Engineer: A helix on this target carries its only tryptophan. The protein is the glucose-like IIB component of a Mannheimia PTS system, and the binder is an antibody Fv, numbered sequentially along each chain.

Target: MFFTKHQVKQGGATHPLTKKENSMSNSLTDKALVVIAALGGKENIVDVYSCITRLRVEVKNTQIVEWDKIKSVGALGVVTSGSVIQSIFGSEAEHYRDEIKRILNI

Starting design: VH: QVQLVESGGGLVKPGGSLRLSCAASGFTFSDYAMTWIRQAPGQGLEWVSYITSNTGYPYYADSVKGRFTISRDNAKNSLFLQMNSLRVEDTAVYYCARYTFSKGSYVWGQGTTVTVSS VL: DIQMTQSPSSLSASVGDRVTITCRASQSIVFFLNWYQQKPGKAPKLLIYATDNLESGVPSRFSGSGSGTDFTLTISSLQPEDFATYYCQQGLFIYKITFGQGTRLEIK

Co-folded model of the target and the binder:
Amino acid sequence: MFFTKHQVKQGGATHPLTKKENSMSNSLTDKALVVIAALGGKENIVDVYSCITRLRVEVKNTQIVEWDKIKSVGALGVVTSGSVIQSIFGSEAEHYRDEIKRILNI
Amino acid sequence: QVQLVESGGGLVKPGGSLRLSCAASGFTFSDYAMTWIRQAPGQGLEWVSYITSNTGYPYYADSVKGRFTISRDNAKNSLFLQMNSLRVEDTAVYYCARYTFSKGSYVWGQGTTVTVSS
Amino acid sequence: DIQMTQSPSSLSASVGDRVTITCRASQSIVFFLNWYQQKPGKAPKLLIYATDNLESGVPSRFSGSGSGTDFTLTISSLQPEDFATYYCQQGLFIYKITFGQGTRLEIK
């Protein structure tokens, strides 16, 4: 199955974050900051929660979400349901939820 | 070769209107978010407006919100900035810029000059 | 909004000198920091993207470093054609981008 709604149309070029992933020292904080920015920042984020494998973030505006940036930090895919952005992080999903909430103080 | 060519600049009185255009070539225009950035004489760079690639959702700096309208025509490879209620402080060179995801940076046009003066 | 502060605002240097320009962000921008060169009457030209990636065609005497909030552009051996104003730009967000105030480099 193919992600047709969330495909980046600027070709398959590697994002700079992907090239730097090995040097980030597994910093969850840095990866969470990237996810927050890719979701449009604190002012675009309404709610942050998770299920077993997915980070779920309700946003005000889905049009500014940078899907490839979320995938570049390790998400296997990104799916939208209404205003909820679901990032497939597997077992790390709750860690991203907690770190994002800590950074945003929510 | 990526090219961005702005036009439509000129001299206008305060309260007047002007429409800037940016003709794009050398890339698939509809795949790219587009931006207007301006530079007042002797000053630094200031972001003005941003428009998404597919749906054309606009964003504006507070200084221009309600007065400027960004738009795009993907069939014509063109970006526009409708500037209404112009003020002396809007005097600047206006640059059209393309966001390049793989670099997280911009490719710039050559600029068009807007002068707002009595 | 993320504010970018460059230092110095201007400087003069001789051909062959090592030049360092710094850029500080008001909050972490991870490594999403770009450097542009602007010559009089011209549009800005990308030098370095994502902190330390040299744009194609840019001489190897230009380099970038830093992370988080503190970033540096270095010219290892200044050349006459490097007379310009240099800007840093945060690229963490795709809109509301912000620039440093610029550093004017003059060649003695």

How do they fit together?

Analyst: Every structure and outcome here is a computed prediction, with nothing measured. The VL loops cover target Val34 and Ala37 on another helix and reach back to Pro16 and Lys20. VH meets target Gln10, His15 and the stretch from Asn61 to Asp68.

Engineer: What comes of VH G104S with VL Y95R?

Analyst: The pair is predicted to bind better and becomes the incumbent. In CDR-H3, Ser104 forms a hydrogen bond to target His15, where glycine has no steady contact. In CDR-L3, Arg95 keeps the tyrosine's hydrogen bond to the target Gly40 backbone and its packing against Ile64, while adding packing on Gly40 and a salt bridge to Glu43. Either substitution could be responsible.

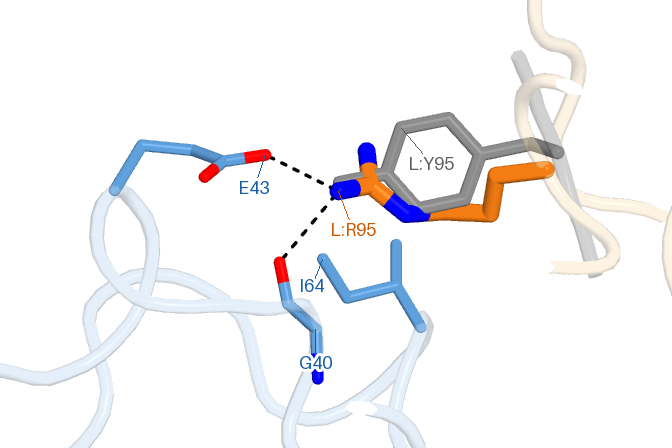
VL Y95R beside target Gly40, Glu43 and Ile64, with the old side chain gray, the new one orange and target residues blue. Each close-up shows one of several predicted models, with close polar atoms joined by dashes; the text goes by what most predictions agree on, which may be fewer bonds.

Engineer: And VL G91Q, in CDR-L3?

Analyst: Predicted binding is worse. Glutamine, like glycine, only grazes target Lys69. VL Phe32 gains contact with target Leu17 and Lys69, but VL Arg95 stops packing against Gly40 and Ile64. The added side chain may disturb the loop.

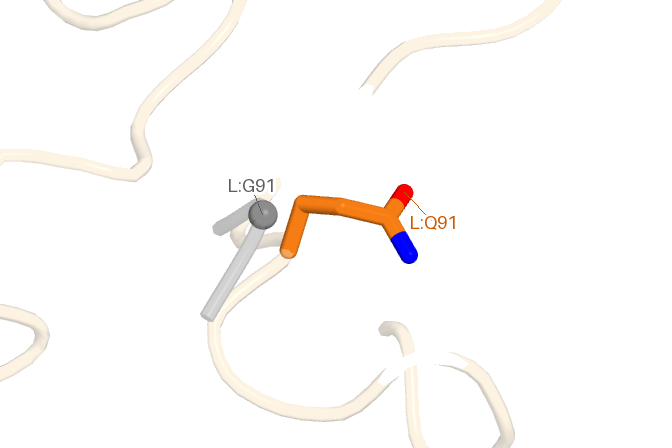
VL G91Q, with no target residue near enough to draw.

Engineer: How does VL V30F fare in CDR-L1?

Analyst: It is predicted to bind far worse, and no reliable pose emerges. Valine rests against target Asp30 and Leu33, and a phenyl ring is probably too bulky to sit against that helix.

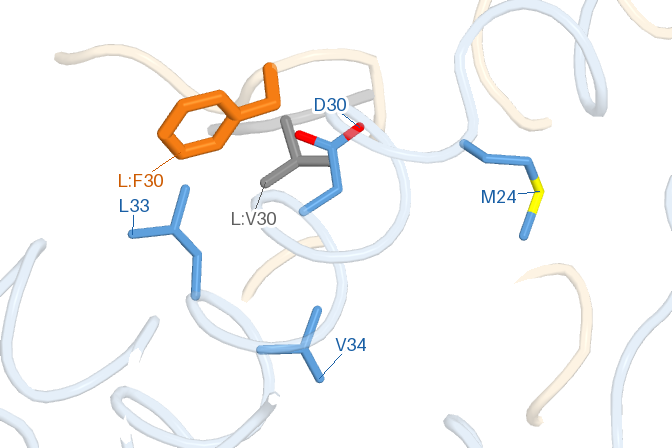
VL V30F with target Met24, Asp30, Leu33 and Val34.

Engineer: What about VL L92K, in CDR-L3?

Analyst: That is also expected to bind far worse, with the docking left uncertain. Leucine lies on target Val34 and Ala37, and its backbone hydrogen-bonds to Lys69. Lysine would bring charge onto a hydrophobic patch and near another positive charge, which plausibly explains the loss.

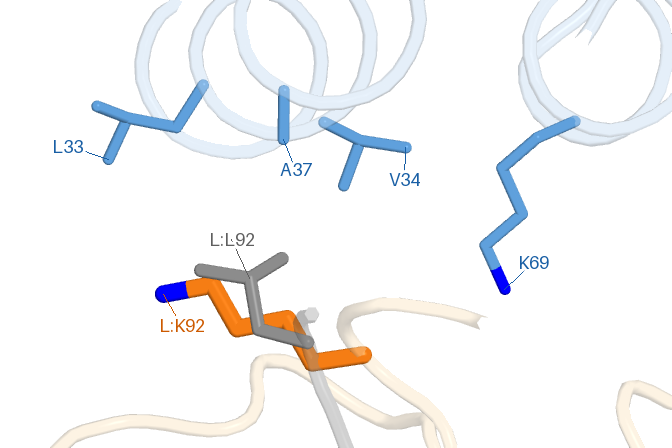
VL L92K with target Leu33, Val34, Ala37 and Lys69.

Engineer: Suppose VH S104R comes with VL N53S and G91D.

Analyst: The model has this variant binding far worse and cannot place it with confidence. In the incumbent, VH Ser104 hydrogen-bonds to target His15, while VL Asn53 and Gly91 merely brush Lys20 and Lys69. Larger, charged side chains at VH 104 and VL 91 may crowd the interface, but the blame cannot be divided.

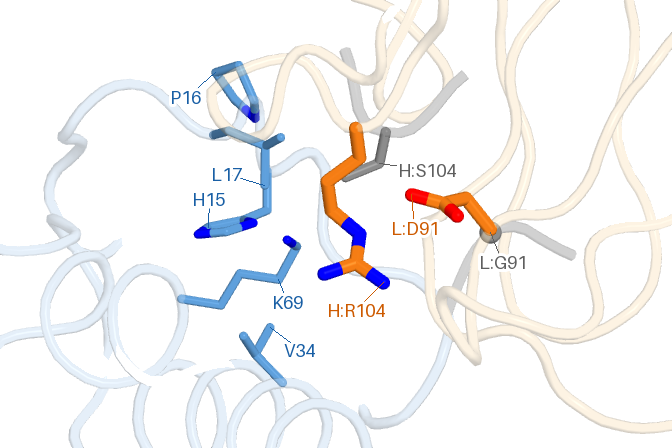
VH S104R and VL G91D with target His15, Pro16, Leu17, Val34 and Lys69.

Engineer: And VH Y32R together with VL F31M and L92K?

Analyst: Far worse binding is predicted, without a dependable pose. The trial replaces the VH ring resting on target Gln10 and the VL ring covering Pro16, Leu17, Lys20 and Met24. Since L92K alone does comparable damage, we learn little about the other substitutions.

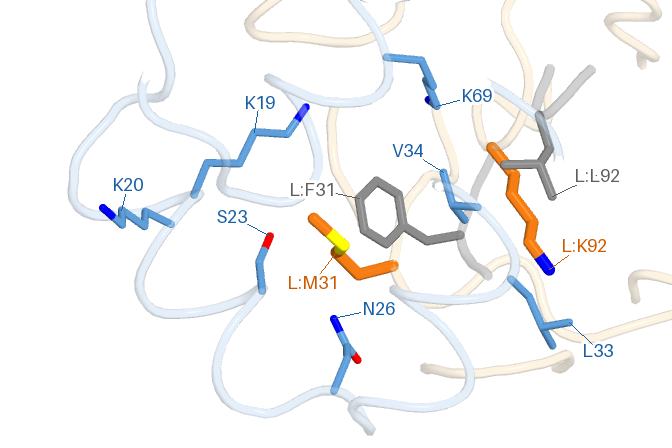
VL F31M and L92K with target Lys19, Lys20, Ser23, Asn26, Leu33, Val34 and Lys69.

Engineer: What does VL A50W do in CDR-L2?

Analyst: It is predicted to bind worse. Tryptophan keeps the backbone hydrogen bond to target Lys20 and trades packing on Pro16 for Leu17, Lys20 and Ser72. VH Thr52 and Tyr99 gain hydrogen bonds to target Gln63 and Glu66, but VH Tyr57 loses its packing on Asn61 and Ile64, and VH Phe101 leaves His15. With gains and losses mixed, the contacts offer no clear explanation.

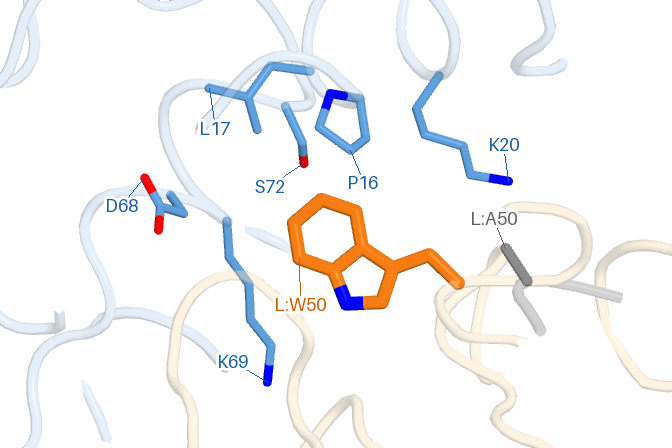
VL A50W with target Pro16, Leu17, Lys20, Asp68, Lys69 and Ser72.

Engineer: What happens with VL F32H, in CDR-L1?

Analyst: Binding comes out far worse in the prediction, and no convincing complex forms. Phenylalanine packs against target His15 and Val34. Histidine is still a ring, but its polarity probably suits the valine's surface poorly.

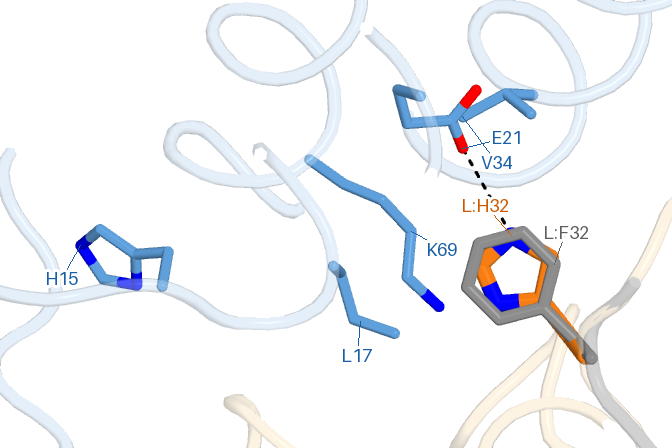
VL F32H with target His15, Leu17, Glu21, Val34 and Lys69.

Engineer: How about VH Y57L, in CDR-H2?

Analyst: Leucine is expected to bind worse. Tyrosine hydrogen-bonds to target Asn61 and lies across Asn61, Gln63 and Ile64, whereas leucine keeps only the packing on Asn61. The lost reach and hydroxyl likely matter in this pose.

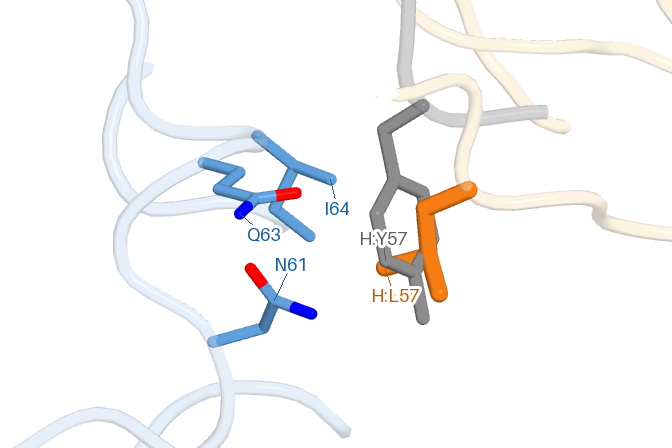
VH Y57L with target Asn61, Gln63 and Ile64.

Engineer: Take VH F101Y with VL F31E and D52S.

Analyst: Together they are predicted to bind far worse, leaving no trustworthy pose. VH Phe101 in the incumbent touches target Gln10, His15, Asp68 and Lys69. On VL, F31E puts a charge where a ring meets largely hydrophobic target residues, and D52S removes the aspartate that pairs with target Lys20. Any of these could contribute.

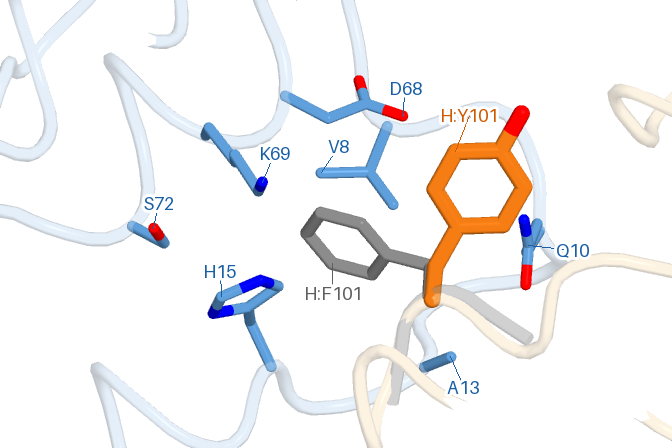
VH F101Y, overlaid on the earlier design's pose, with target Val8, Gln10, Ala13, His15, Asp68, Lys69 and Ser72.

Engineer: And VH Y59F with VL F31Q and R95G?

Analyst: This set is modelled as binding worse. VH Phe59 lacks the tyrosine's steady contact with target Ile64. VL Gln31 only skims target Lys20, Ser23 and Met24, and VL Gly95 gives up the arginine's hold on Gly40, Glu43 and Ile64. VH Ser104 also loses target His15, and VL Ala50 loses Pro16. The thinner interface fits the outcome without singling out a cause.

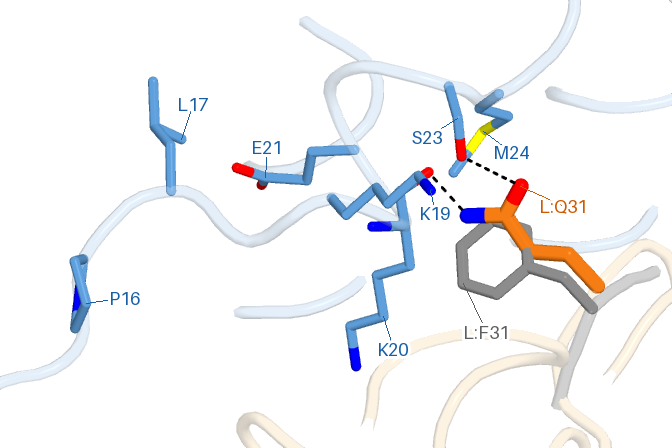
VL F31Q with target Pro16, Leu17, Lys19, Lys20, Glu21, Ser23 and Met24.

Engineer: What follows from VH F101R, in CDR-H3?

Analyst: It is predicted to bind better, and it becomes the incumbent. The pose shifts, and arginine packs against target Trp67 in place of phenylalanine's contacts with Gln10, His15, Asp68 and Lys69. A cation against an aromatic ring is often favorable, which may help here.

VH Thr52 and Tyr99 gain hydrogen bonds to target Gln63 and Glu66, while VH Tyr57 loses its packing on Asn61 and Ile64, and VH Ser104 its bond to His15. Those new hydrogen bonds also appear with VL A50W, so they are apparently not enough by themselves.

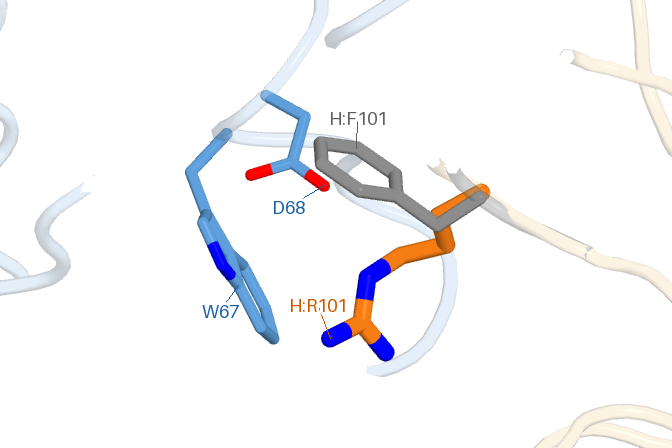
VH F101R with target Trp67 and Asp68, the old binder overlaid on the new pose.

Engineer: On that incumbent, what about VL F32L?

Analyst: Predicted binding is about the same, so phenylalanine stays. Leucine keeps the packing on target Val34 and Lys69 and drops Leu17. Set beside histidine's result in the earlier pose, this suggests that hydrophobicity matters more here than aromaticity.

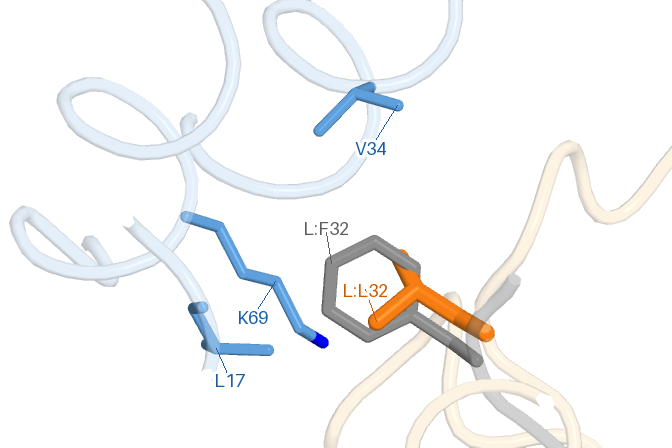
VL F32L with target Leu17, Val34 and Lys69.

Engineer: And VH S102H, in CDR-H3?

Analyst: It leaves predicted binding essentially unchanged, and the incumbent stands. Histidine keeps serine's contact with target His15 and adds Pro16, while VH Tyr57 regains Asn61. The extra contact brings no evident benefit.

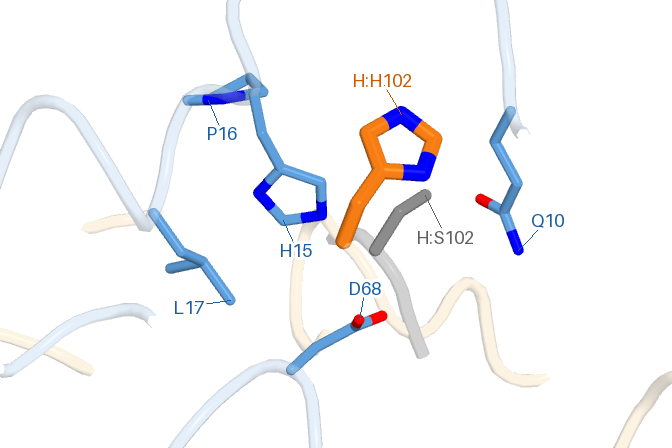
VH S102H with target Gln10, His15, Pro16, Leu17 and Asp68.

Engineer: What if VH S102H comes with VH A33P and VL I97T?

Analyst: The combination is predicted to bind better and takes over as the incumbent. Neither VH 33 nor VL 97 touches the target steadily, before or after. VH His102 now just brushes target Asp68 instead of packing on His15, and VL Arg95 regains its packing on Gly40. These contacts hardly explain the gain. Proline or threonine might alter loop shape, but neither is tested alone.

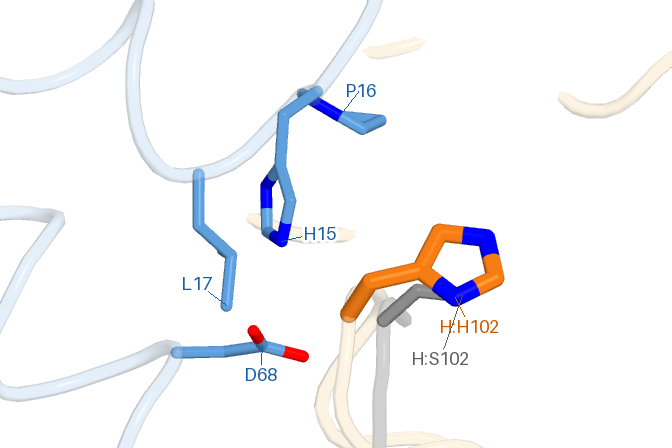
VH S102H with target His15, Pro16, Leu17 and Asp68.

Engineer: Which design is best overall?

Analyst: This incumbent, which is predicted to bind far better than the start, with a confidently modelled interface. It carries VH A33P, F101R, S102H and G104S, and VL Y95R and I97T.

Final design: VH: QVQLVESGGGLVKPGGSLRLSCAASGFTFSDYPMTWIRQAPGQGLEWVSYITSNTGYPYYADSVKGRFTISRDNAKNSLFLQMNSLRVEDTAVYYCARYTRHKSSYVWGQGTTVTVSS VL: DIQMTQSPSSLSASVGDRVTITCRASQSIVFFLNWYQQKPGKAPKLLIYATDNLESGVPSRFSGSGSGTDFTLTISSLQPEDFATYYCQQGLFIRKTTFGQGTRLEIK

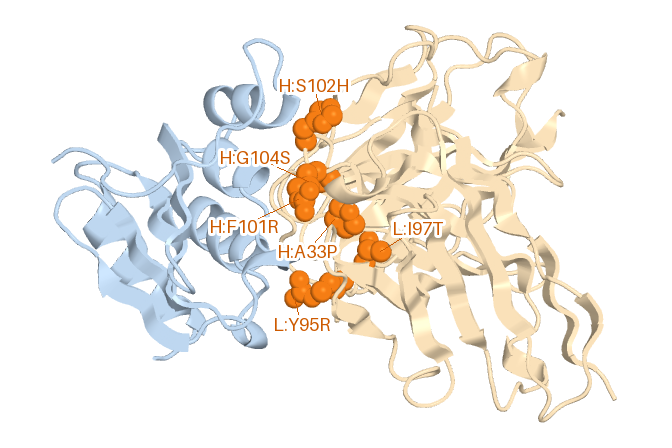
The whole final complex, with the target pale blue, the binder pale orange and side chains that differ from the start as orange spheres.

Engineer: So what does this target want from a binder?

Analyst: The predictions favor hydrophobic cover for the target helix bearing Leu33, Val34 and Ala37. That means a compact valine at VL 30, phenylalanine or leucine at VL 32, leucine at VL 92 and the retained VL Phe93. The backbones of VL Gly91 and Leu92 hydrogen-bond to target Lys69.

Nearby, they favor long or polar side chains that can also pack. VH Arg101 lies against target Trp67, and VL Arg95 against Gly40 and Ile64. VH Tyr59 hydrogen-bonds to target Asn61 and VH Tyr99 to Glu66, with VH Thr52 resting on Gln63 and VL Ile94 on Glu66, though Tyr99, Thr52 and Ile94 are never varied.

They argue against bulk at VL 30, 50 and 91, a polar ring at VL 32, positive charge at VL 92 and, at least in the earlier pose, swapping VH Tyr57 for leucine.